Interviewer: The target is a DUF6894 domain-containing protein from Methylobacterium, or possibly one domain of it: MSRYFFDVDDDGVVQDDQGVELINLHLARNYAVRVAQDCASRHLSEGRNRSVAVSVRDPAGRRILKISLTCVIEDGASAHPLPR

The starting antibody Fv, numbered sequentially along each chain, is: VH: QVQLVQSGAEVKKPGASVKVSCRASGYTSTNYLISWVRQAPGQGLEWMGWIDPLDGYTDYSQKLQGRVTMTTDTSTNTVYMELRTLQSDDTAVYYCARHYLFYPINSKSGEKMVWGQGTTVTVSS VL: DVVMTQSPLSLPVTLGQPASISCRSSQSLDDTVSLNGFNWFQQGPGQSPRRLIYKLSNRDSGVPDRFSGSGSGTDFTLKISRVEAEDVGVYYCMQAAHDRMTFGGGTKVEIK

Modelled complex:
Amino acid sequence: MSRYFFDVDDDGVVQDDQGVELINLHLARNYAVRVAQDCASRHLSEGRNRSVAVSVRDPAGRRILKISLTCVIEDGASAHPLPR
Amino acid sequence: QVQLVQSGAEVKKPGASVKVSCRASGYTSTNYLISWVRQAPGQGLEWMGWIDPLDGYTDYSQKLQGRVTMTTDTSTNTVYMELRTLQSDDTAVYYCARHYLFYPINSKSGEKMVWGQGTTVTVSS
Amino acid sequence: DVVMTQSPLSLPVTLGQPASISCRSSQSLDDTVSLNGFNWFQQGPGQSPRRLIYKLSNRDSGVPDRFSGSGSGTDFTLKISRVEAEDVGVYYCMQAAHDRMTFGGGTKVEIK
């Protein structure tokens, strides 16, 4: 069991000062994915190109992983692969 | 509205296995966890474990570790709980329940929890 | 594991009167993470359990305001301000802060 901190970058960064105690990093990753999905879901309904990032920090304050979701709306006439 | 529908009652002999299904209807997201909780006749609730439908990751109660397996089939929105090497004290009603494992930090709403109707498993010699 | 001990085991009440159910944890639940994992459940006769209270004191959707939860440290309380006939059943406290969910032994509420 460790405490993990989830900083959300969704049109501005909100730093997590409280944290969540989770069994392991695998659940921390899945928790971060869910946070990112929820934020991205709001952006899709607004019809905008957006990115959401969730950074997971350990108790030492080090970022140990980052989840990024990017929504890109492309016209059918100009679809191109985009770098991630 | 989300409903959890479980498979029907089962009668088993000691040493057999049982596999109970829990199907979500009215909702197809993997935003939640499924816990399994059992209740022996006249007894309280006992947590068995959970499965994360996102990737099939599981955690089991220490008591049941090695005898229980939980799996998911995302194509049918169904999770399964299999309990092996059944004994008479495994006779219980088995419930599935949908919930968030932990409250998301940026969520303004409380987690919503939904229970299945329960599946009676009787183990008798 | 965290052991959750409920009292009383049986609680006969008069319709329209208040009821109070206690739950004690074997480990202190004083930080925000621990308290966010504290819940109360209700199970009516022949029914599946349902959640009443989550995050210590928040009522779940559709739960009447006559139910309230409180507590800190090792001592937690569920109160019903005025018992109604539909409130009969068994009430369980539960903690989910320490990796594995543990339930209290239950308190049976019945009308005198």

How does it sit?

Designer: All structures and binding effects here are predictions, not experimental findings. Heavy-chain CDR-H2 lies against a target helix, with Asp52 pairing with the target's Arg34, Asp55 with Arg29, and both hydrogen-bonding to Asn30. CDR-H3 covers the target's Val20, Leu22, Leu27 and Tyr31, while the light chain meets Val20, Glu21 and Ile23.

Interviewer: What does heavy-chain L54I do?

Designer: Predicted affinity decreases. In the incumbent, the best design so far, Leu54 rests against the target's Asn30 and Val33. The mutant cannot be placed reliably; isoleucine's branch near the backbone may fit that helix poorly.

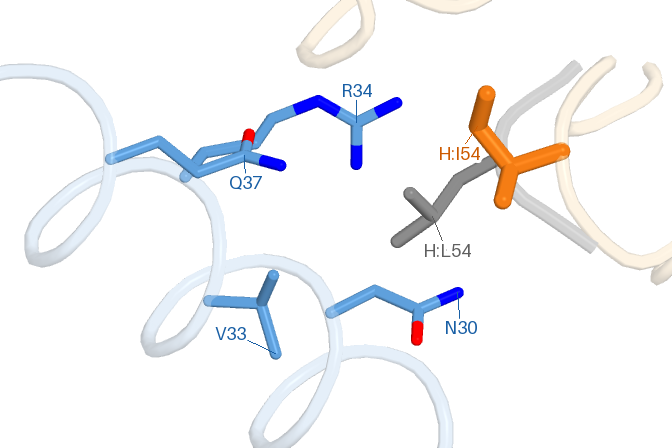
Heavy-chain L54I near target Asn30 and Val33, with the old side chain gray, the new orange and target residues blue. The close-ups each come from a single predicted structure, whose polar contacts are dashed; the description keeps to bonds found in a majority of the models.

Interviewer: And heavy-chain D52E, D55Y and Y103L with light-chain D31Q?

Designer: The modelled interaction gets weaker, and the pose becomes uncertain. Altering both arginine-binding aspartates may outweigh any relief from moving light-chain charge away from the target's Glu21. Tyr103 only grazed the target, but no substitution is isolated.

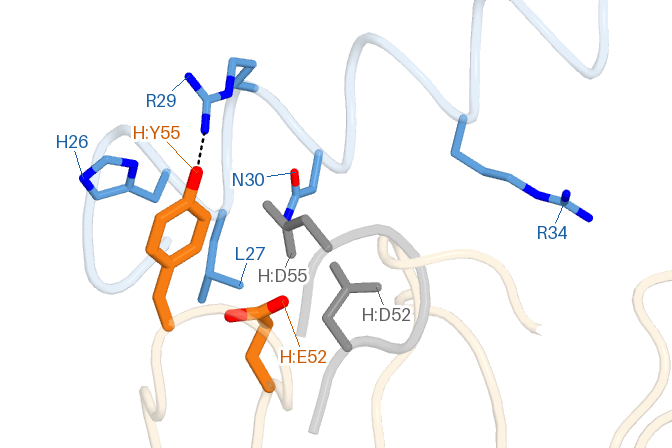
Heavy-chain D52E and D55Y with target Arg29, Asn30 and Arg34.

Interviewer: How about heavy-chain L101F and S109D?

Designer: Together they are expected to help, and this becomes the incumbent. Position 101 trades the target's Leu27 for Ile23, plausibly through the ring's longer reach, while 109 makes no lasting contact. Heavy-chain Asn31 gains the target's Arg34, and light-chain Val33 loses Val20.

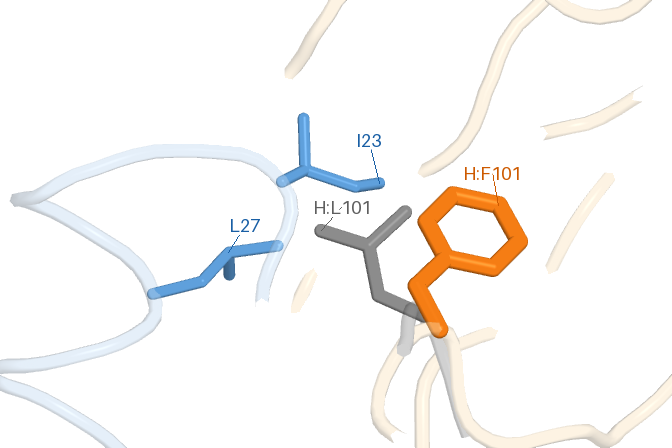
Heavy-chain L101F with target Ile23 and Leu27.

Interviewer: What about heavy-chain N31S and Y57R?

Designer: Predicted affinity decreases sharply, with no dependable pose. Asn31 lay against the target's Arg34; Tyr57 hydrogen-bonded to Asn24 and covered His26 and Leu27. Arginine probably replaces that ring poorly and adds positive charge facing an arginine-bearing helix, though either substitution could be responsible.

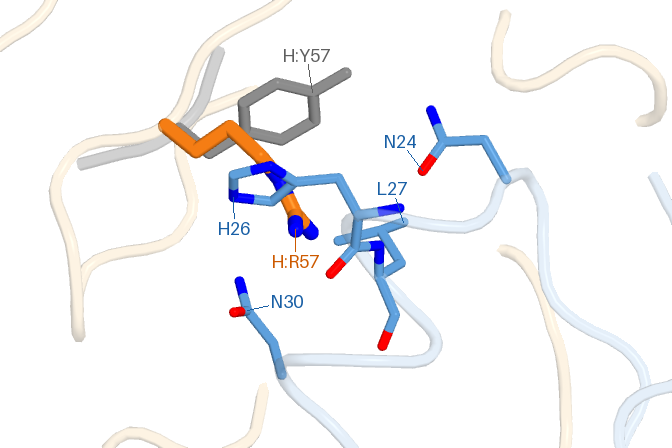
Heavy-chain Y57R with target Asn24, His26 and Leu27.

Interviewer: Take heavy-chain L33I, D55N and Y57H with light-chain N36G.

Designer: The modelled interaction gets much weaker, and placement is unreliable. Leu33 and Asn36 had no stable target contacts, so I suspect the loss of Asp55's charge or Tyr57's larger ring.

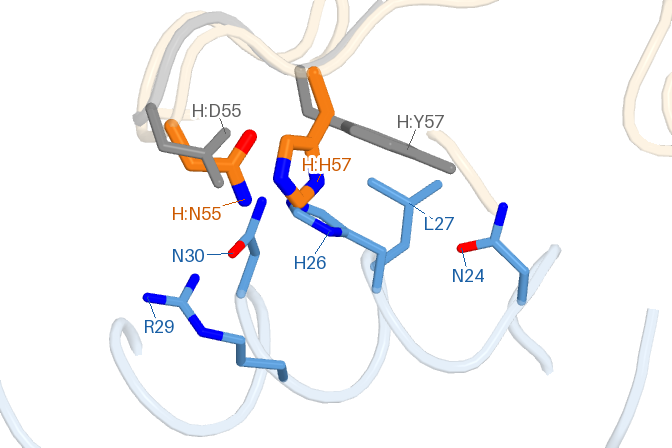
Heavy-chain D55N and Y57H with target His26, Leu27 and Arg29.

Interviewer: And heavy-chain D55S alone?

Designer: It is expected to hurt badly. Asp55 formed a salt bridge with the target's Arg29 and hydrogen bonds to His26 and Asn30. Short, neutral serine presumably cannot sustain that network, and no convincing pose emerges.

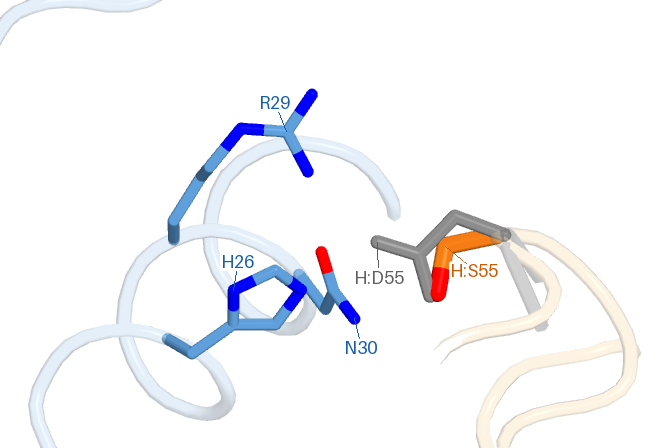
Heavy-chain D55S with target His26, Arg29 and Asn30.

Interviewer: What happens with heavy-chain I105T and light-chain A97Q?

Designer: Predicted affinity decreases, and the binding mode is unclear. Ile105 has no persistent contact in this incumbent and Ala97 only brushes the target's Met1, so the contacts don't explain it.

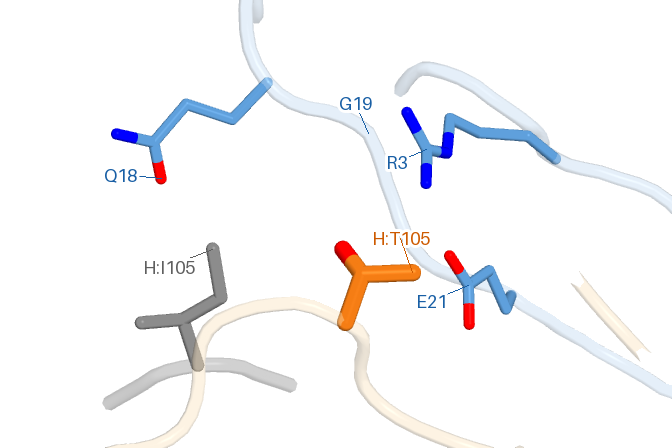
Heavy-chain I105T with target Arg3, Gln18 and Gly19.

Interviewer: How does heavy-chain F102Y with light-chain R100Q fare?

Designer: The modelled interaction gets stronger, and both are carried forward. Tyr102 keeps phenylalanine's contacts with the target's Leu22 and Tyr31, adds Val20 and hydrogen-bonds to Arg34. Light-chain Val33 gains the target's Ser2, and Asn36 gains Glu21. The added hydroxyl is a plausible cause, although R100Q, which makes no regular contact, could act indirectly.

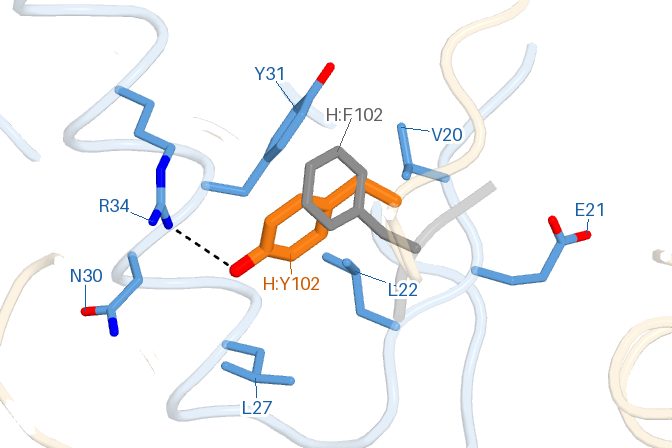
Heavy-chain F102Y with target Val20, Leu22, Tyr31 and Arg34.

Interviewer: What does heavy-chain P104K do?

Designer: Predicted affinity is essentially unchanged, so the incumbent stays. Proline skimmed the target's Tyr31, and lysine only skims Gly19, Val20 and Tyr31. Heavy-chain Phe101 picks up the target's Leu27 without evident benefit.

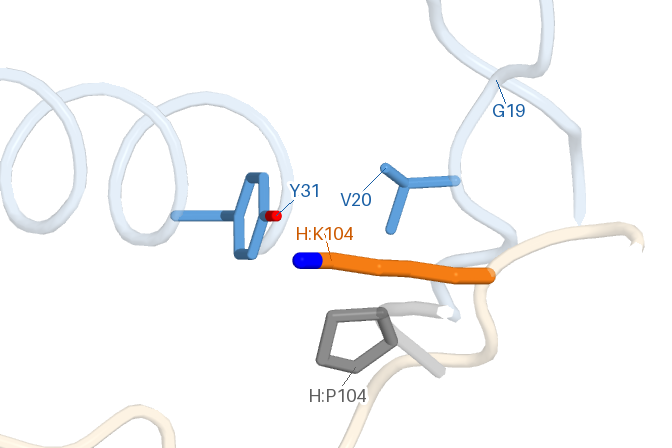
Heavy-chain P104K with target Gly19, Val20 and Tyr31.

Interviewer: And heavy-chain D52Q with Y100W?

Designer: The pair is expected to hurt greatly, and no trustworthy pose remains. Asp52 touched the target's Leu27, hydrogen-bonded to Asn30 and paired with Arg34, a salt bridge neutral glutamine cannot make. Tyr100 had no firm contact, though a bulkier tryptophan might disturb its loop.

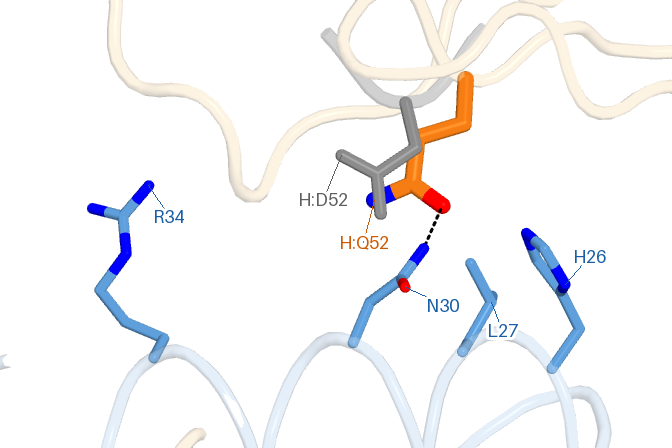
Heavy-chain D52Q with target Leu27, Asn30 and Arg34.

Interviewer: Consider heavy-chain Y100I and I105V with light-chain A96S and D99S.

Designer: Predicted affinity increases, making this mutant the incumbent. Where Ile105 grazed the target's Gln18, the smaller valine nestles against Arg3 and Gln18 and forms a backbone hydrogen bond with Gly19. Heavy-chain Tyr57 and Phe101 gain the target's Leu27, while Trp50 loses Ile23. Ile100 makes no sustained contact and the serines only glancing ones. The loop may seat more closely, but the credit belongs to the set.

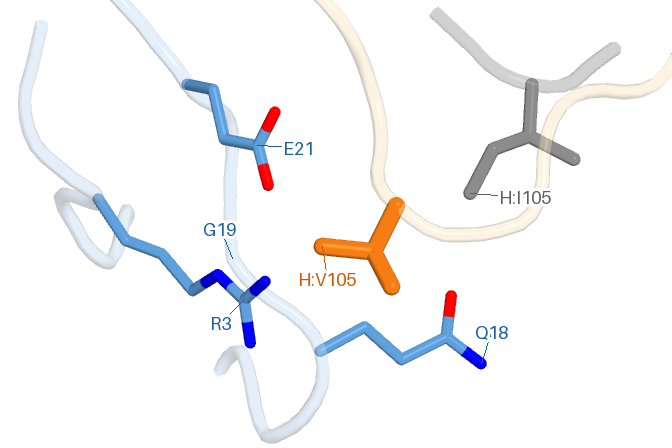
Heavy-chain I105V with target Arg3, Gln18 and Gly19.

Interviewer: What about heavy-chain T30A and D52K?

Designer: The modelled interaction gets far weaker, with no settled pose. Thr30 bonded to the target's Arg34 through its backbone, which alanine retains. The likelier cause is lysine putting positive charge where Asp52 paired with that arginine.

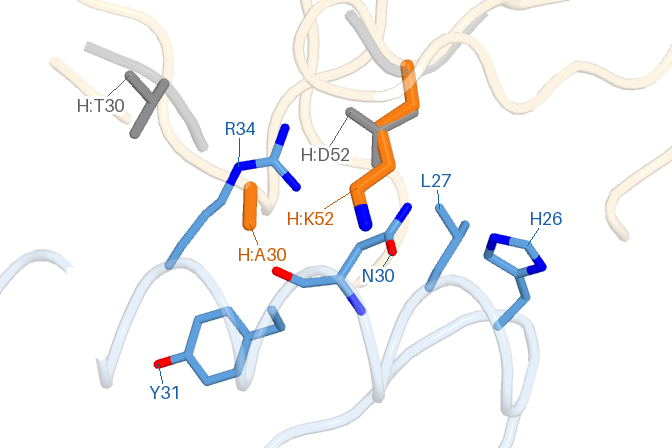
Heavy-chain D52K and T30A with target Asn30 and Arg34.

Interviewer: And heavy-chain L33Y and L54F with light-chain N36F and S99T?

Designer: Predicted affinity decreases steeply, and the mutant's position is uncertain. Leu33 touched the target's Leu27, and Leu54 lay along Asn30, Val33 and Arg34, so rings may crowd both sites. Phenylalanine also cannot reproduce Asn36's hydrogen bond to the target's Glu21. Ser99 was peripheral, and the effects can't be separated.

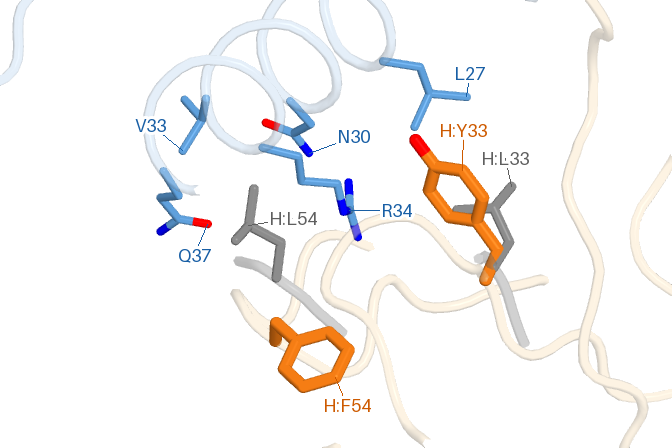
Heavy-chain L33Y and L54F with target Leu27, Asn30, Val33 and Arg34.

Interviewer: How does heavy-chain S29F fare?

Designer: It is expected to hurt. Neither residue consistently touches the target, yet heavy-chain Tyr57 loses the target's Leu27 and Tyr103 loses Met1, while Trp50 regains Ile23. That suggests an indirect shift of the loops.

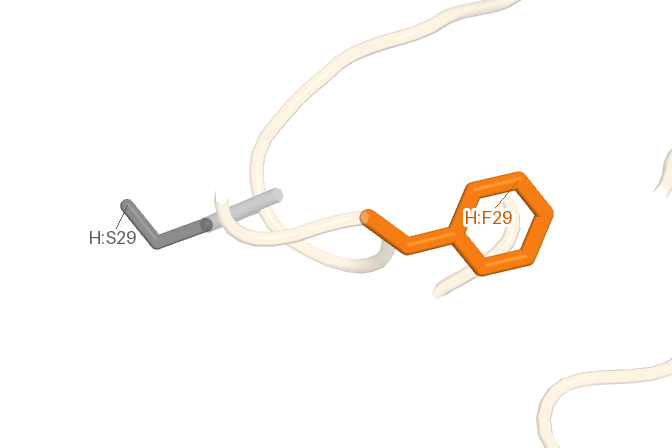
Heavy-chain S29F, with no target residue near enough to draw.

Interviewer: What about heavy-chain P104K on the present incumbent?

Designer: Here the modelled interaction gets stronger, and lysine is kept. Proline brushed the target's Gly19 and Val20; lysine sits firmly against Val20, probably through its hydrocarbon stem, although heavy-chain Val105 loses its backbone bond to Gly19. Since this substitution was neutral earlier, its benefit seems to depend on the intervening changes.

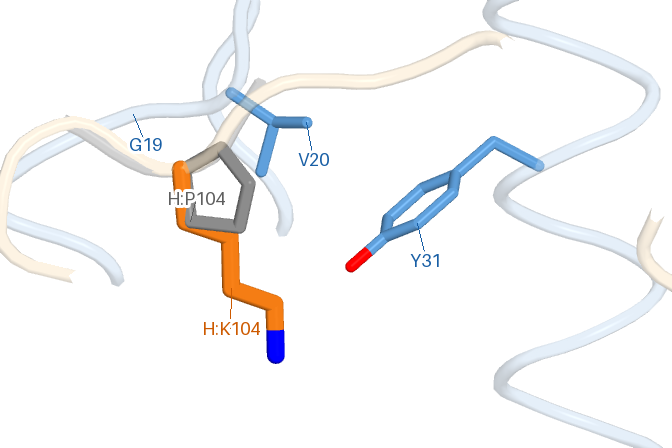
Heavy-chain P104K with target Gly19, Val20 and Tyr31.

Interviewer: And heavy-chain L33Y with light-chain T32Q?

Designer: Predicted affinity decreases greatly, without a credible pose. Leu33 met the target's Leu27, whereas Thr32 had no stable contact. Crowding by tyrosine would fit both mutants carrying it, though it never appears alone.

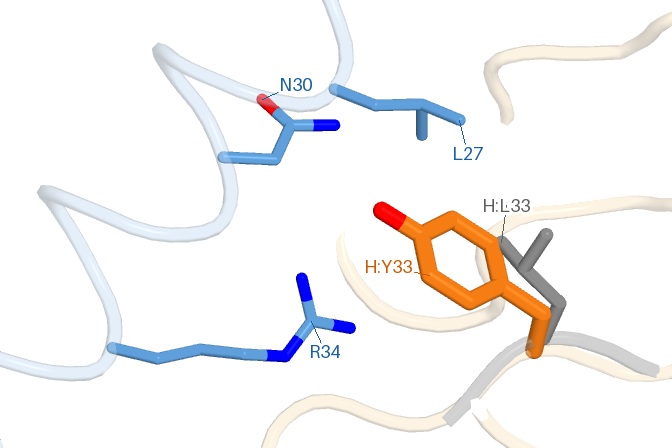
Heavy-chain L33Y with target Leu27, Asn30 and Arg34.

Interviewer: Which design is best overall?

Designer: The one carrying heavy-chain Y100I, L101F, F102Y, P104K, I105V and S109D with light-chain A96S, D99S and R100Q. Its predicted affinity is far above the starting design's, and its interface is confidently modelled.

Its sequences are: VH: QVQLVQSGAEVKKPGASVKVSCRASGYTSTNYLISWVRQAPGQGLEWMGWIDPLDGYTDYSQKLQGRVTMTTDTSTNTVYMELRTLQSDDTAVYYCARHIFYYKVNSKDGEKMVWGQGTTVTVSS VL: DVVMTQSPLSLPVTLGQPASISCRSSQSLDDTVSLNGFNWFQQGPGQSPRRLIYKLSNRDSGVPDRFSGSGSGTDFTLKISRVEAEDVGVYYCMQSAHSQMTFGGGTKVEIK

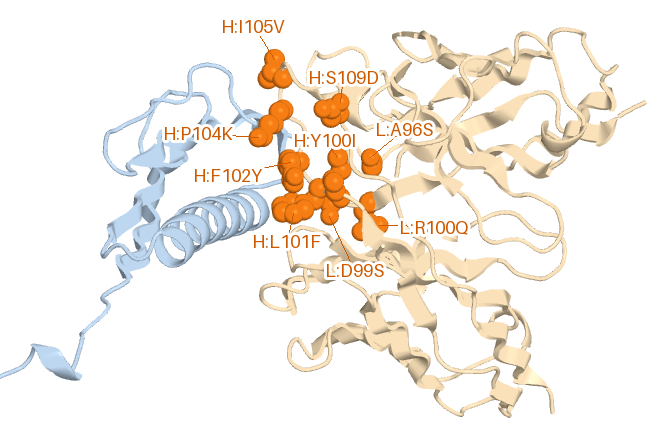
The final complex, with the target pale blue, the binder pale orange and side chains differing from the start as orange spheres.

Interviewer: So what does this target want from a binder?

Designer: The predictions favor short acidic side chains at heavy-chain 52 and 55, facing the target's Arg34 and Arg29 and hydrogen-bonding to Asn30. Around them, they favor heavy-chain Leu54 along the helix, and Leu33, Trp50 and Tyr57 over the target's Leu27.

In CDR-H3, they favor aromatic rings at 101 and 102 over the target's Leu22 and Tyr31, with Lys104 against Val20 once Val105 and its accompanying substitutions are present. Light-chain Asn36 supplies a polar partner for the target's Glu21.

They disfavor removing heavy-chain Asp55's charge, isoleucine at 54 and phenylalanine at 29. Less certainly, because these come only in combinations, they argue against replacing heavy-chain Asp52 or Tyr57, or putting bulky rings at 33 and 54.